The starting design is a nanobody modelled against a CheC domain protein from Bacillota, where it rests its three binding loops on a mostly helical surface.

The target sequence is: MRAEYIRPFLAAAVEVLKTDFGVDRVERGELRIETSYYTTQEVTAIIGMTGEIEGTAMFGTNKTTARRMVEAVTGTLPPVFDELAESAFAEFGNVVCGRASMLFEQQGWQCTISPPTVVIGRGAIISNGGIQRLVVPLETPLGEVQLAVALRPAGQPARA

The starting nanobody is: EVQLVESGGGVVQPGGSLRLSCAASGFHFQYYRMSWVRQAPGKGPEWVSRIFASNGIAYYADSVKGRFTISRDNSKNTLYLQMNSLRPEDTALYYCARWHAKKIEIDSSSQGTLVTVSS

Modelled complex:
Amino acid sequence: MRAEYIRPFLAAAVEVLKTDFGVDRVERGELRIETSYYTTQEVTAIIGMTGEIEGTAMFGTNKTTARRMVEAVTGTLPPVFDELAESAFAEFGNVVCGRASMLFEQQGWQCTISPPTVVIGRGAIISNGGIQRLVVPLETPLGEVQLAVALRPAGQPARA
Amino acid sequence: EVQLVESGGGVVQPGGSLRLSCAASGFHFQYYRMSWVRQAPGKGPEWVSRIFASNGIAYYADSVKGRFTISRDNSKNTLYLQMNSLRPEDTALYYCARWHAKKIEIDSSSQGTLVTVSS
């Protein structure tokens, strides 16, 4: 697992938080490598990747942060976590992964993303098929959003 | 380069309907949230409606709720605004724009499409 696989996701996530959610500052936490099963957070979006780079990307947060993300785009804080907050977080994962895949393609690696799957509830176990995860927490005024990627080359990368 | 080309404006009577279109190119439209912005004569720009990139969730200014419907077709890189029950105060130059949370930005290539509602 190479640290450069998470870099397009970090770049896209920071850009989306700033432009789409009006976040003024995003602080990147320490990059971790995790080898155990992934355990879901209160709200977790899972996006599959296929092509020359394959695996999964996962975005995790708590319900309060997801509600604040809705407030950032709608102007109204939902009193509870609801279907709009779920959909906004799924959309966040989709947009970040879609923009990250375009950055991979610019580097010569073709890849395609799946629609997001959202898991509501802490503690569900996700297997990444033996692929190590790169994990970076993103700290924002809205709360923390954790980015995790478990990616590997499916074949030789395209020429740079 | 980014290009946003609006069309579908015209002159209608109060109570009429129009459908605006916006053809997008030069960026990955499907991964960008989009909005409609209008500018009435002598006024500053105001947002009208916003739509998420993929899930179709939309948000509207109070002045247009229940009358206007924003939609998109990501396979055609096109944004739409269906305007029903039009009123004279809806008269404005309408622009499509990429969503920005804190400010209204209209791309310099965008010319807008004029909607005039008058008897």

All structures are predicted, and the binding outcomes are computed from them rather than measured. Numbering runs sequentially along each chain, without an antibody scheme, and residues are the binder's unless assigned to the target.

In the first loop, H28, Y31 and Y32 lie against target G98, R99 and M102. In the second, F52, A53 and S54 gather around target E91. The third reaches target V73 through W99, and the stretch from target T19 to D24 through A101 and K102. Each step mutates the parent sequence, meaning the best design so far.

The first step is R50K+S54H. R50 only grazes target V73, while S54 hydrogen-bonds to target E91 and N94. The variant is predicted to lose much of its affinity. It has no reliable pose, so contacts cannot show which mutation is responsible.

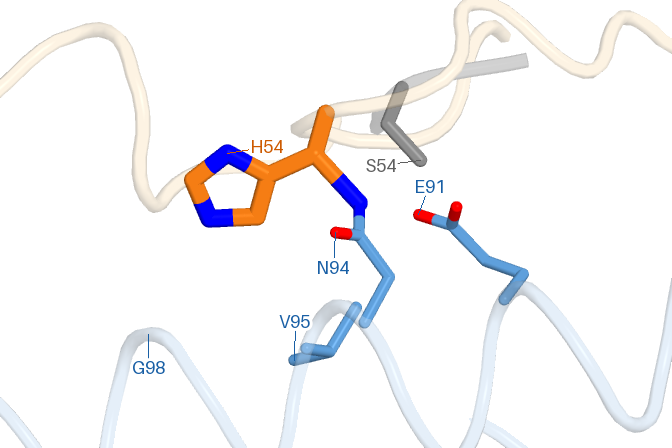
S54H is shown beside target E91 and N94, with the old side chain gray, the new one orange and target residues blue. Dashes in these pictures mark polar contacts in a single prediction; the text counts only contacts that most of the models share.

Y32D+F52N replaces two aromatic residues: Y32 lies against target R99, and F52 against target V73, A88 and E91. The modelled interaction is far weaker than that of the parent sequence. No clear binding position emerges, plausibly because small polar side chains cannot cover the same surface as the rings.

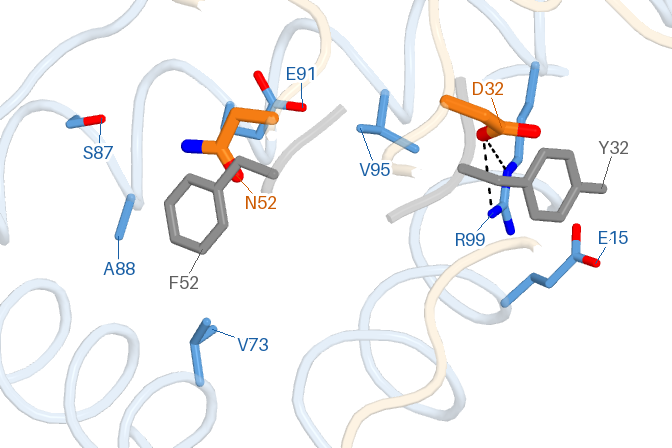
F52N and Y32D are shown with target V73, A88, E91 and R99.

Y31R+F52V changes the same phenylalanine along with Y31, which touches target G98 and M102 and hydrogen-bonds through its backbone to target R99. With these mutations, the nanobody is expected to bind far worse, and its placement is uncertain. Valine is hydrophobic but may be too short to replace the ring, although the new arginine could also be responsible.

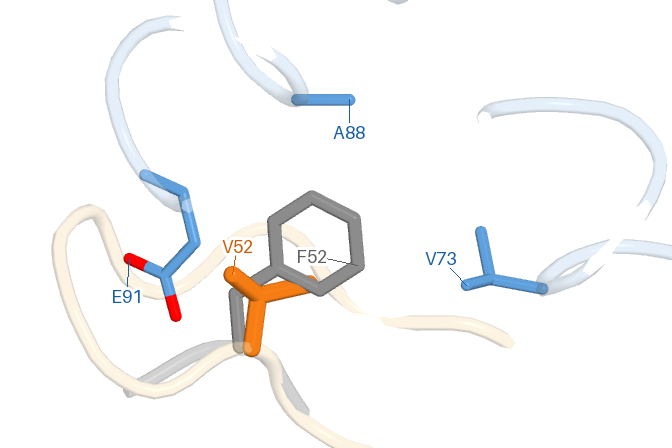
F52V is overlaid on the parent pose near target V73, A88 and E91.

Y31S+R33I shortens that tyrosine and replaces R33, which touches target D20 and F21 and forms salt bridges with target D20 and E91. The variant is predicted to gain affinity and becomes the parent sequence. S31 keeps the contact with target G98 and the backbone bond to target R99, while I33 rests against target E91. Elsewhere, W99 gains a hydrogen bond to the backbone of target D20, S54 settles against target N94, and N55 loses its bond to the backbone of target S87. Smaller side chains may let the loops seat well enough to outweigh the lost salt bridges, but neither mutation can be credited alone.

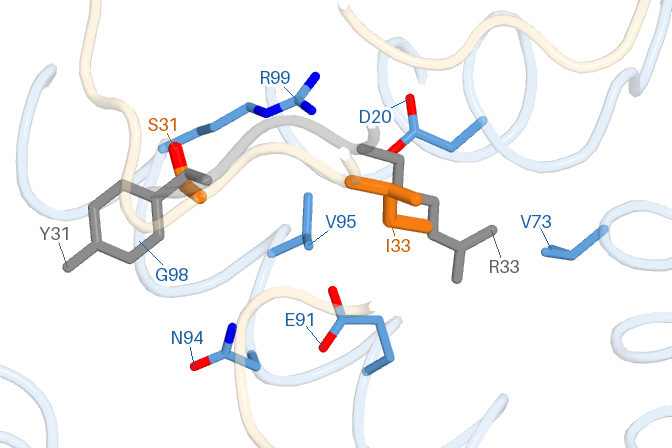
Y31S and R33I are shown with target D20, E91, G98 and R99.

S31H+F52S alters the new serine beside target G98, together with F52, which now also touches target S87. The computed interaction loses much of its strength, and no dependable pose is found. Serine would leave the phenylalanine's space largely empty, a likely cost whatever the histidine contributes.

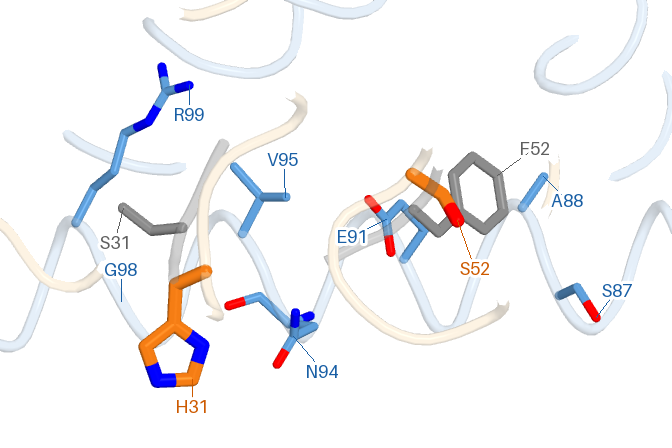
S31H and F52S are shown with target S87, A88, E91, G98 and R99.

I33R+F52K puts positive charges at two positions that both touch target E91. If these mutations are made, binding is predicted to be far worse. The model cannot place the variant with confidence. A nearby glutamate apparently does not compensate for restoring the arginine and putting lysine on a largely nonpolar patch.

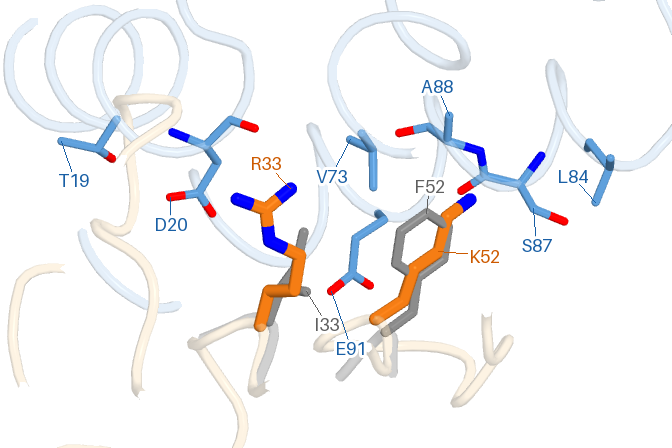
F52K and I33R are overlaid on the parent pose near target D20, V73 and E91.

W99R removes the tryptophan that lies against target D20 and hydrogen-bonds to its backbone. The variant is expected to suffer a large loss of affinity. Its contacts are unresolved, but this single mutation suggests that a flexible, charged hydrogen-bond donor is a poor substitute for the rigid indole ring.

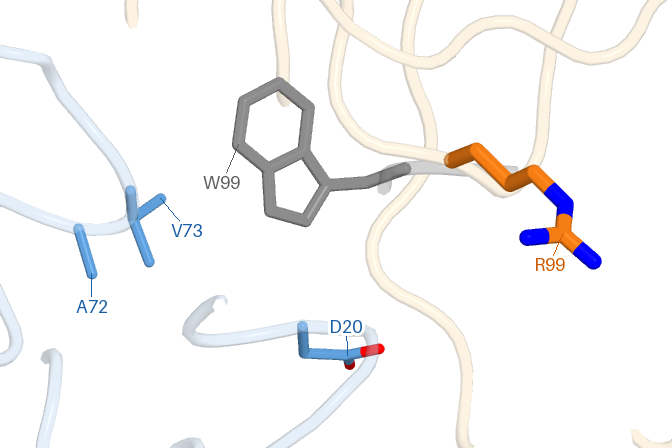
W99R is overlaid on the parent pose beside target D20, A72 and V73.

Y32N+W99P changes that tryptophan along with the tyrosine on target R99. The modelled interaction weakens greatly, leaving no well-defined pose. Proline cannot donate a hydrogen bond and may distort the third loop, while asparagine offers the target arginine less surface than tyrosine does.

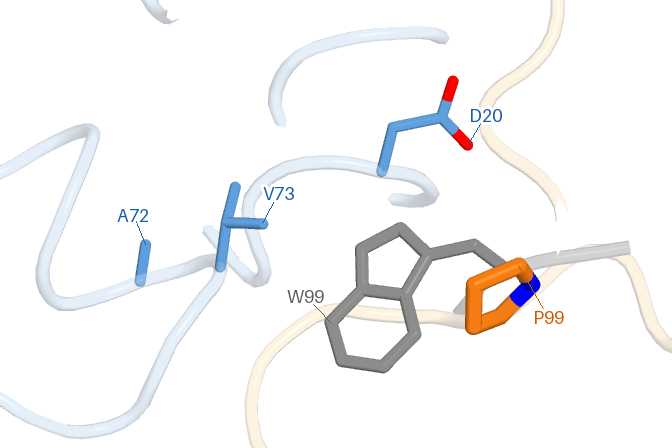
W99P is shown beside target D20, A72 and V73.

In S54M+K102I, the outgoing serine hydrogen-bonds to target E91 and touches target N94 and P116. The lysine bonds to the backbone of target G22 and forms a salt bridge with target D24. With both replaced, the nanobody is predicted to bind far worse. M54 keeps the backbone bond and the packing, and I102 still touches target G22, but the polar side-chain interactions vanish at both sites, which probably explains the loss.

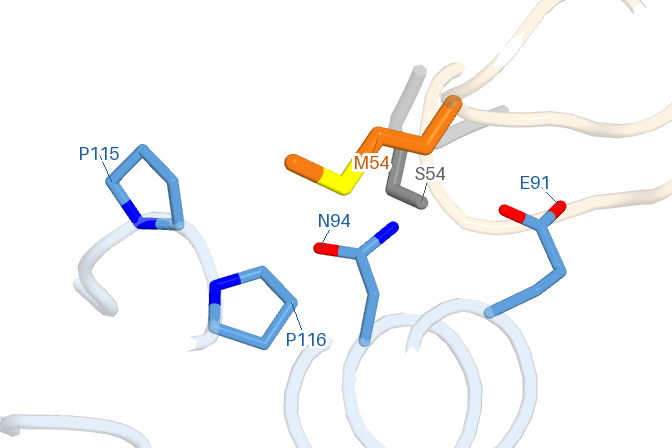
S54M is shown with target E91, N94, P115 and P116.

W99L+H100Y changes neighbors that contact target D20 and T19, respectively. Predicted affinity falls steeply, and the variant has no trustworthy pose. Leucine keeps hydrophobic bulk but lacks an aromatic ring and a hydrogen-bond donor, and the larger residue at position 100 may add to the cost.

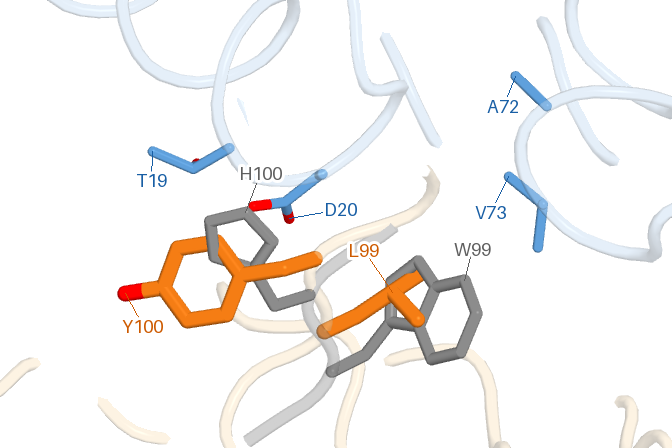
H100Y and W99L are shown with target T19, D20 and V73.

R50K+S54Y replaces an arginine that now hydrogen-bonds to the backbone of target V73, and the serine bonded to target E91. The computed interaction gains strength, and both mutations are carried forward. K50 keeps the hydrogen bond and also packs against target V73. Y54 gives up the side-chain bond to target E91, retains the backbone one, and spreads over target A90, N94, P115 and P116. Added packing at either position could account for the gain.

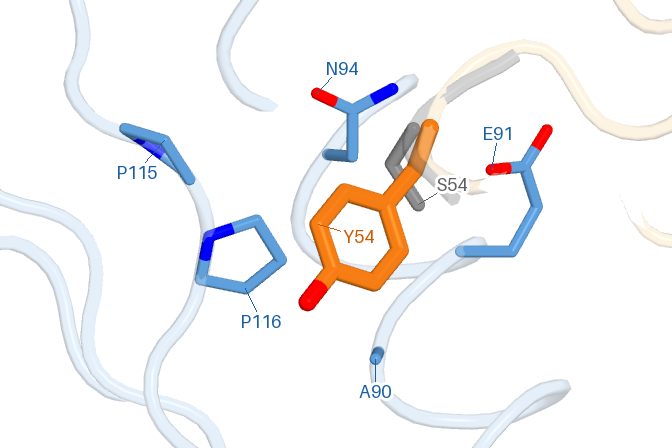
S54Y is shown with target A90, E91, N94, P115 and P116.

Q30H+K102L alters a glutamine that only brushes target N94 and the lysine paired with target D24. If this pair is introduced, the nanobody is expected to bind worse. H30 remains peripheral and L102 still touches target G22, leaving the lost salt bridge as the likeliest cause.

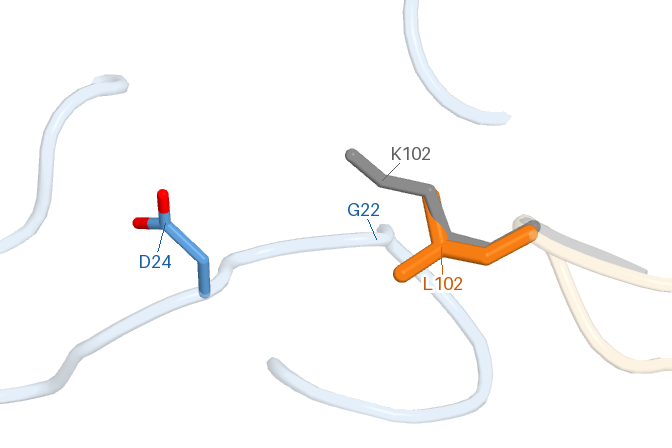
K102L is shown beside target G22 and D24.

H28W+W99H enlarges the ring on target G98 and M102 and shrinks the one on target D20. The variant is predicted to lose affinity. W28 keeps the same partners, and H99 preserves the bond to the backbone of target D20 while also touching target V73. I33 loses a contact with target D20, but otherwise the contacts offer little explanation.

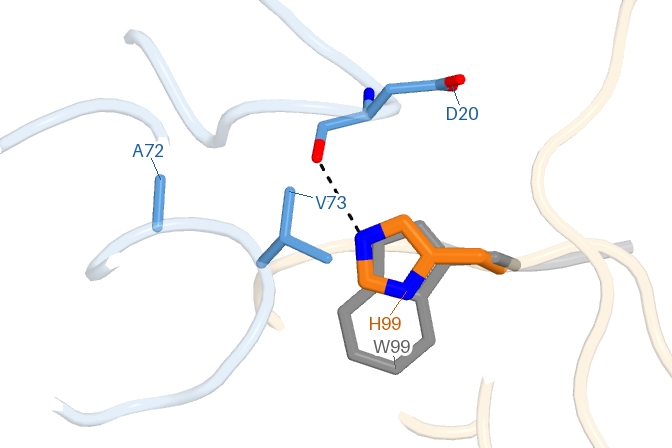
W99H is shown beside target D20, A72 and V73.

Y54F removes the hydroxyl from the ring lying across target A90, N94, P115 and P116. The modelled interaction keeps about the same strength, and the parent sequence retains tyrosine. Phenylalanine makes the same contacts, suggesting that the hydroxyl adds little.

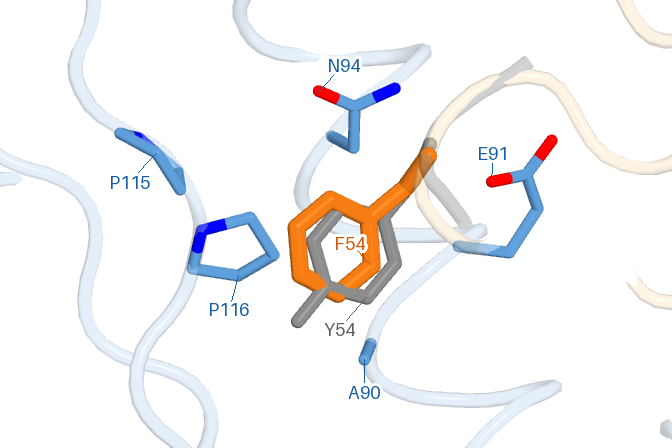
Y54F is shown with target A90, N94, P115 and P116.

Y54M exchanges the ring on that patch for a flexible hydrophobic chain. With this mutation, binding is predicted to be worse. M54 keeps the backbone bond to target E91 and most of the packing but no longer reaches target P115. A flat, rigid side chain probably fits this surface better.

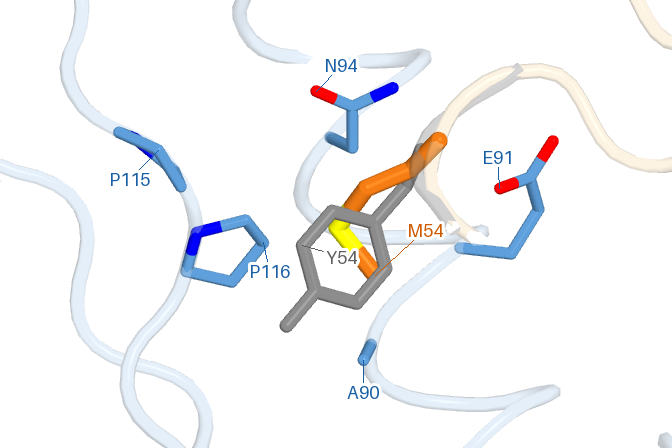
Y54M is shown with target E91, N94, P115 and P116.

H28Y+N55H changes the histidine against target G98 and M102 and an asparagine that hydrogen-bonds to target S87 in the parent sequence. The variant is expected to lose affinity. Y28 touches the same residues, whereas H55 makes no lasting contact. The missing hydrogen bond is a plausible cause, though a larger ring at position 28 may also matter.

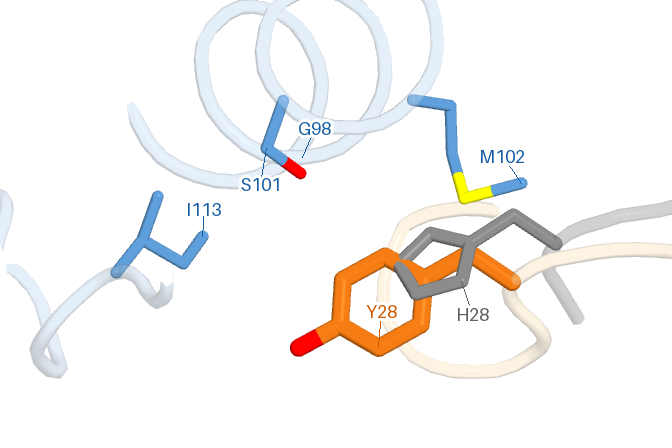
H28Y is shown beside target G98 and M102.

F52E+Y59S replaces the phenylalanine on target V73, S87, A88 and E91 and the tyrosine on target T74 and L84. The computed interaction is far weaker. E52 brings a negative charge close to target E91, and S59 has no stable partner. Y54 gains contact with target V95 and N55 a backbone bond to target E91, but I33, K50 and Y54 lose their packing against target E91, V73 and P116, respectively. Repulsion and the loss of both rings probably shift the wider interface.

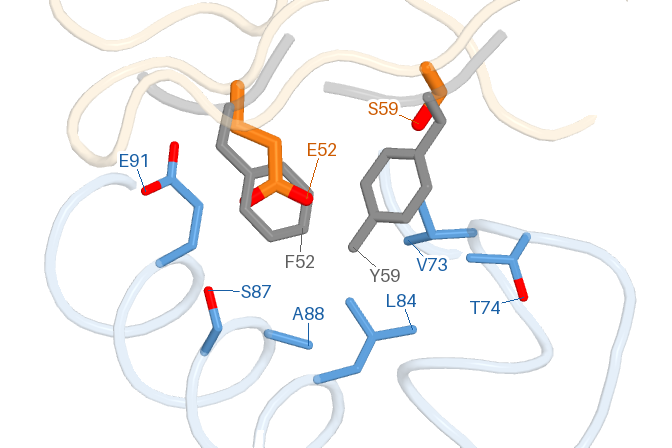
F52E and Y59S are shown with target V73, T74, L84 and E91.

Y54H puts a smaller, polar ring in place of the tyrosine on target A90, N94, P115 and P116. If this mutation is made, the nanobody is predicted to bind better, so it is kept. H54 loses target P115 but packs against target S87, A90, E91, N94 and P116, and adds a side-chain hydrogen bond to target E91 alongside the backbone one. It appears to combine tyrosine's ring packing with serine's hydrogen bonding.

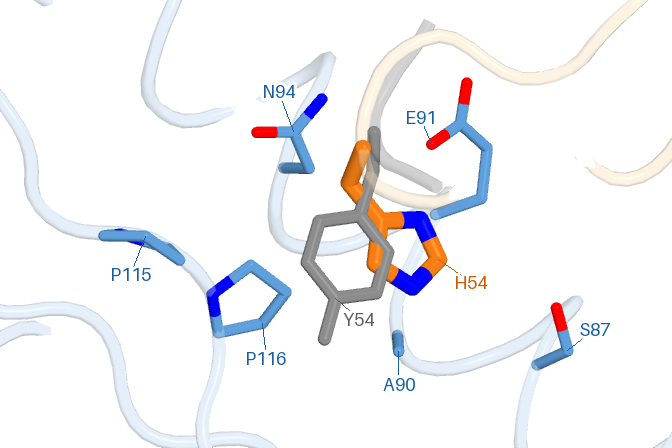
Y54H is shown with target S87, A90, E91, N94 and P116.

The best design overall carries Y31S+R33I+R50K+S54H and is predicted to bind far better than the starting nanobody.

Its sequence is: EVQLVESGGGVVQPGGSLRLSCAASGFHFQSYIMSWVRQAPGKGPEWVSKIFAHNGIAYYADSVKGRFTISRDNSKNTLYLQMNSLRPEDTALYYCARWHAKKIEIDSSSQGTLVTVSS

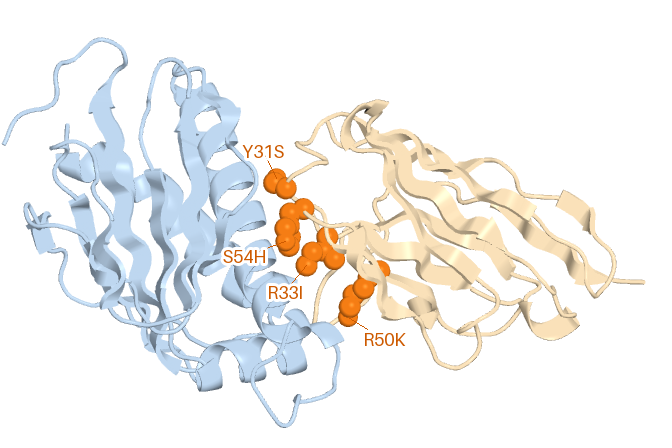
The whole final complex is shown with the target pale blue, the binder pale orange and the side chains that differ from the start as orange spheres.

This design contains R50K+S54H, the very pair that sharply lowers predicted affinity in the first step. The two variants differ only by Y31S+R33I, so the pair's value depends on its surroundings, perhaps because the bulkier original residues keep the nanobody from seating in a way that accommodates it.

For this target, the predictions favor an interface built around target E91. They prefer phenylalanine at position 52 and a ring at 54, ideally histidine, which can both pack and hydrogen-bond, in the company of S31, I33 and K50. In the third loop they favor tryptophan at 99, bonded to the backbone of target D20, and lysine at 102, paired with target D24. They also support keeping H28, Y32, N55 and Y59, although the evidence for these, as for F52 and K102, comes only from paired mutations. They disfavor small or charged side chains at 52, nonaromatic ones at 99, methionine in place of the ring at 54, hydrophobic replacements at 102, and introducing K50 with H54 while Y31 and R33 remain.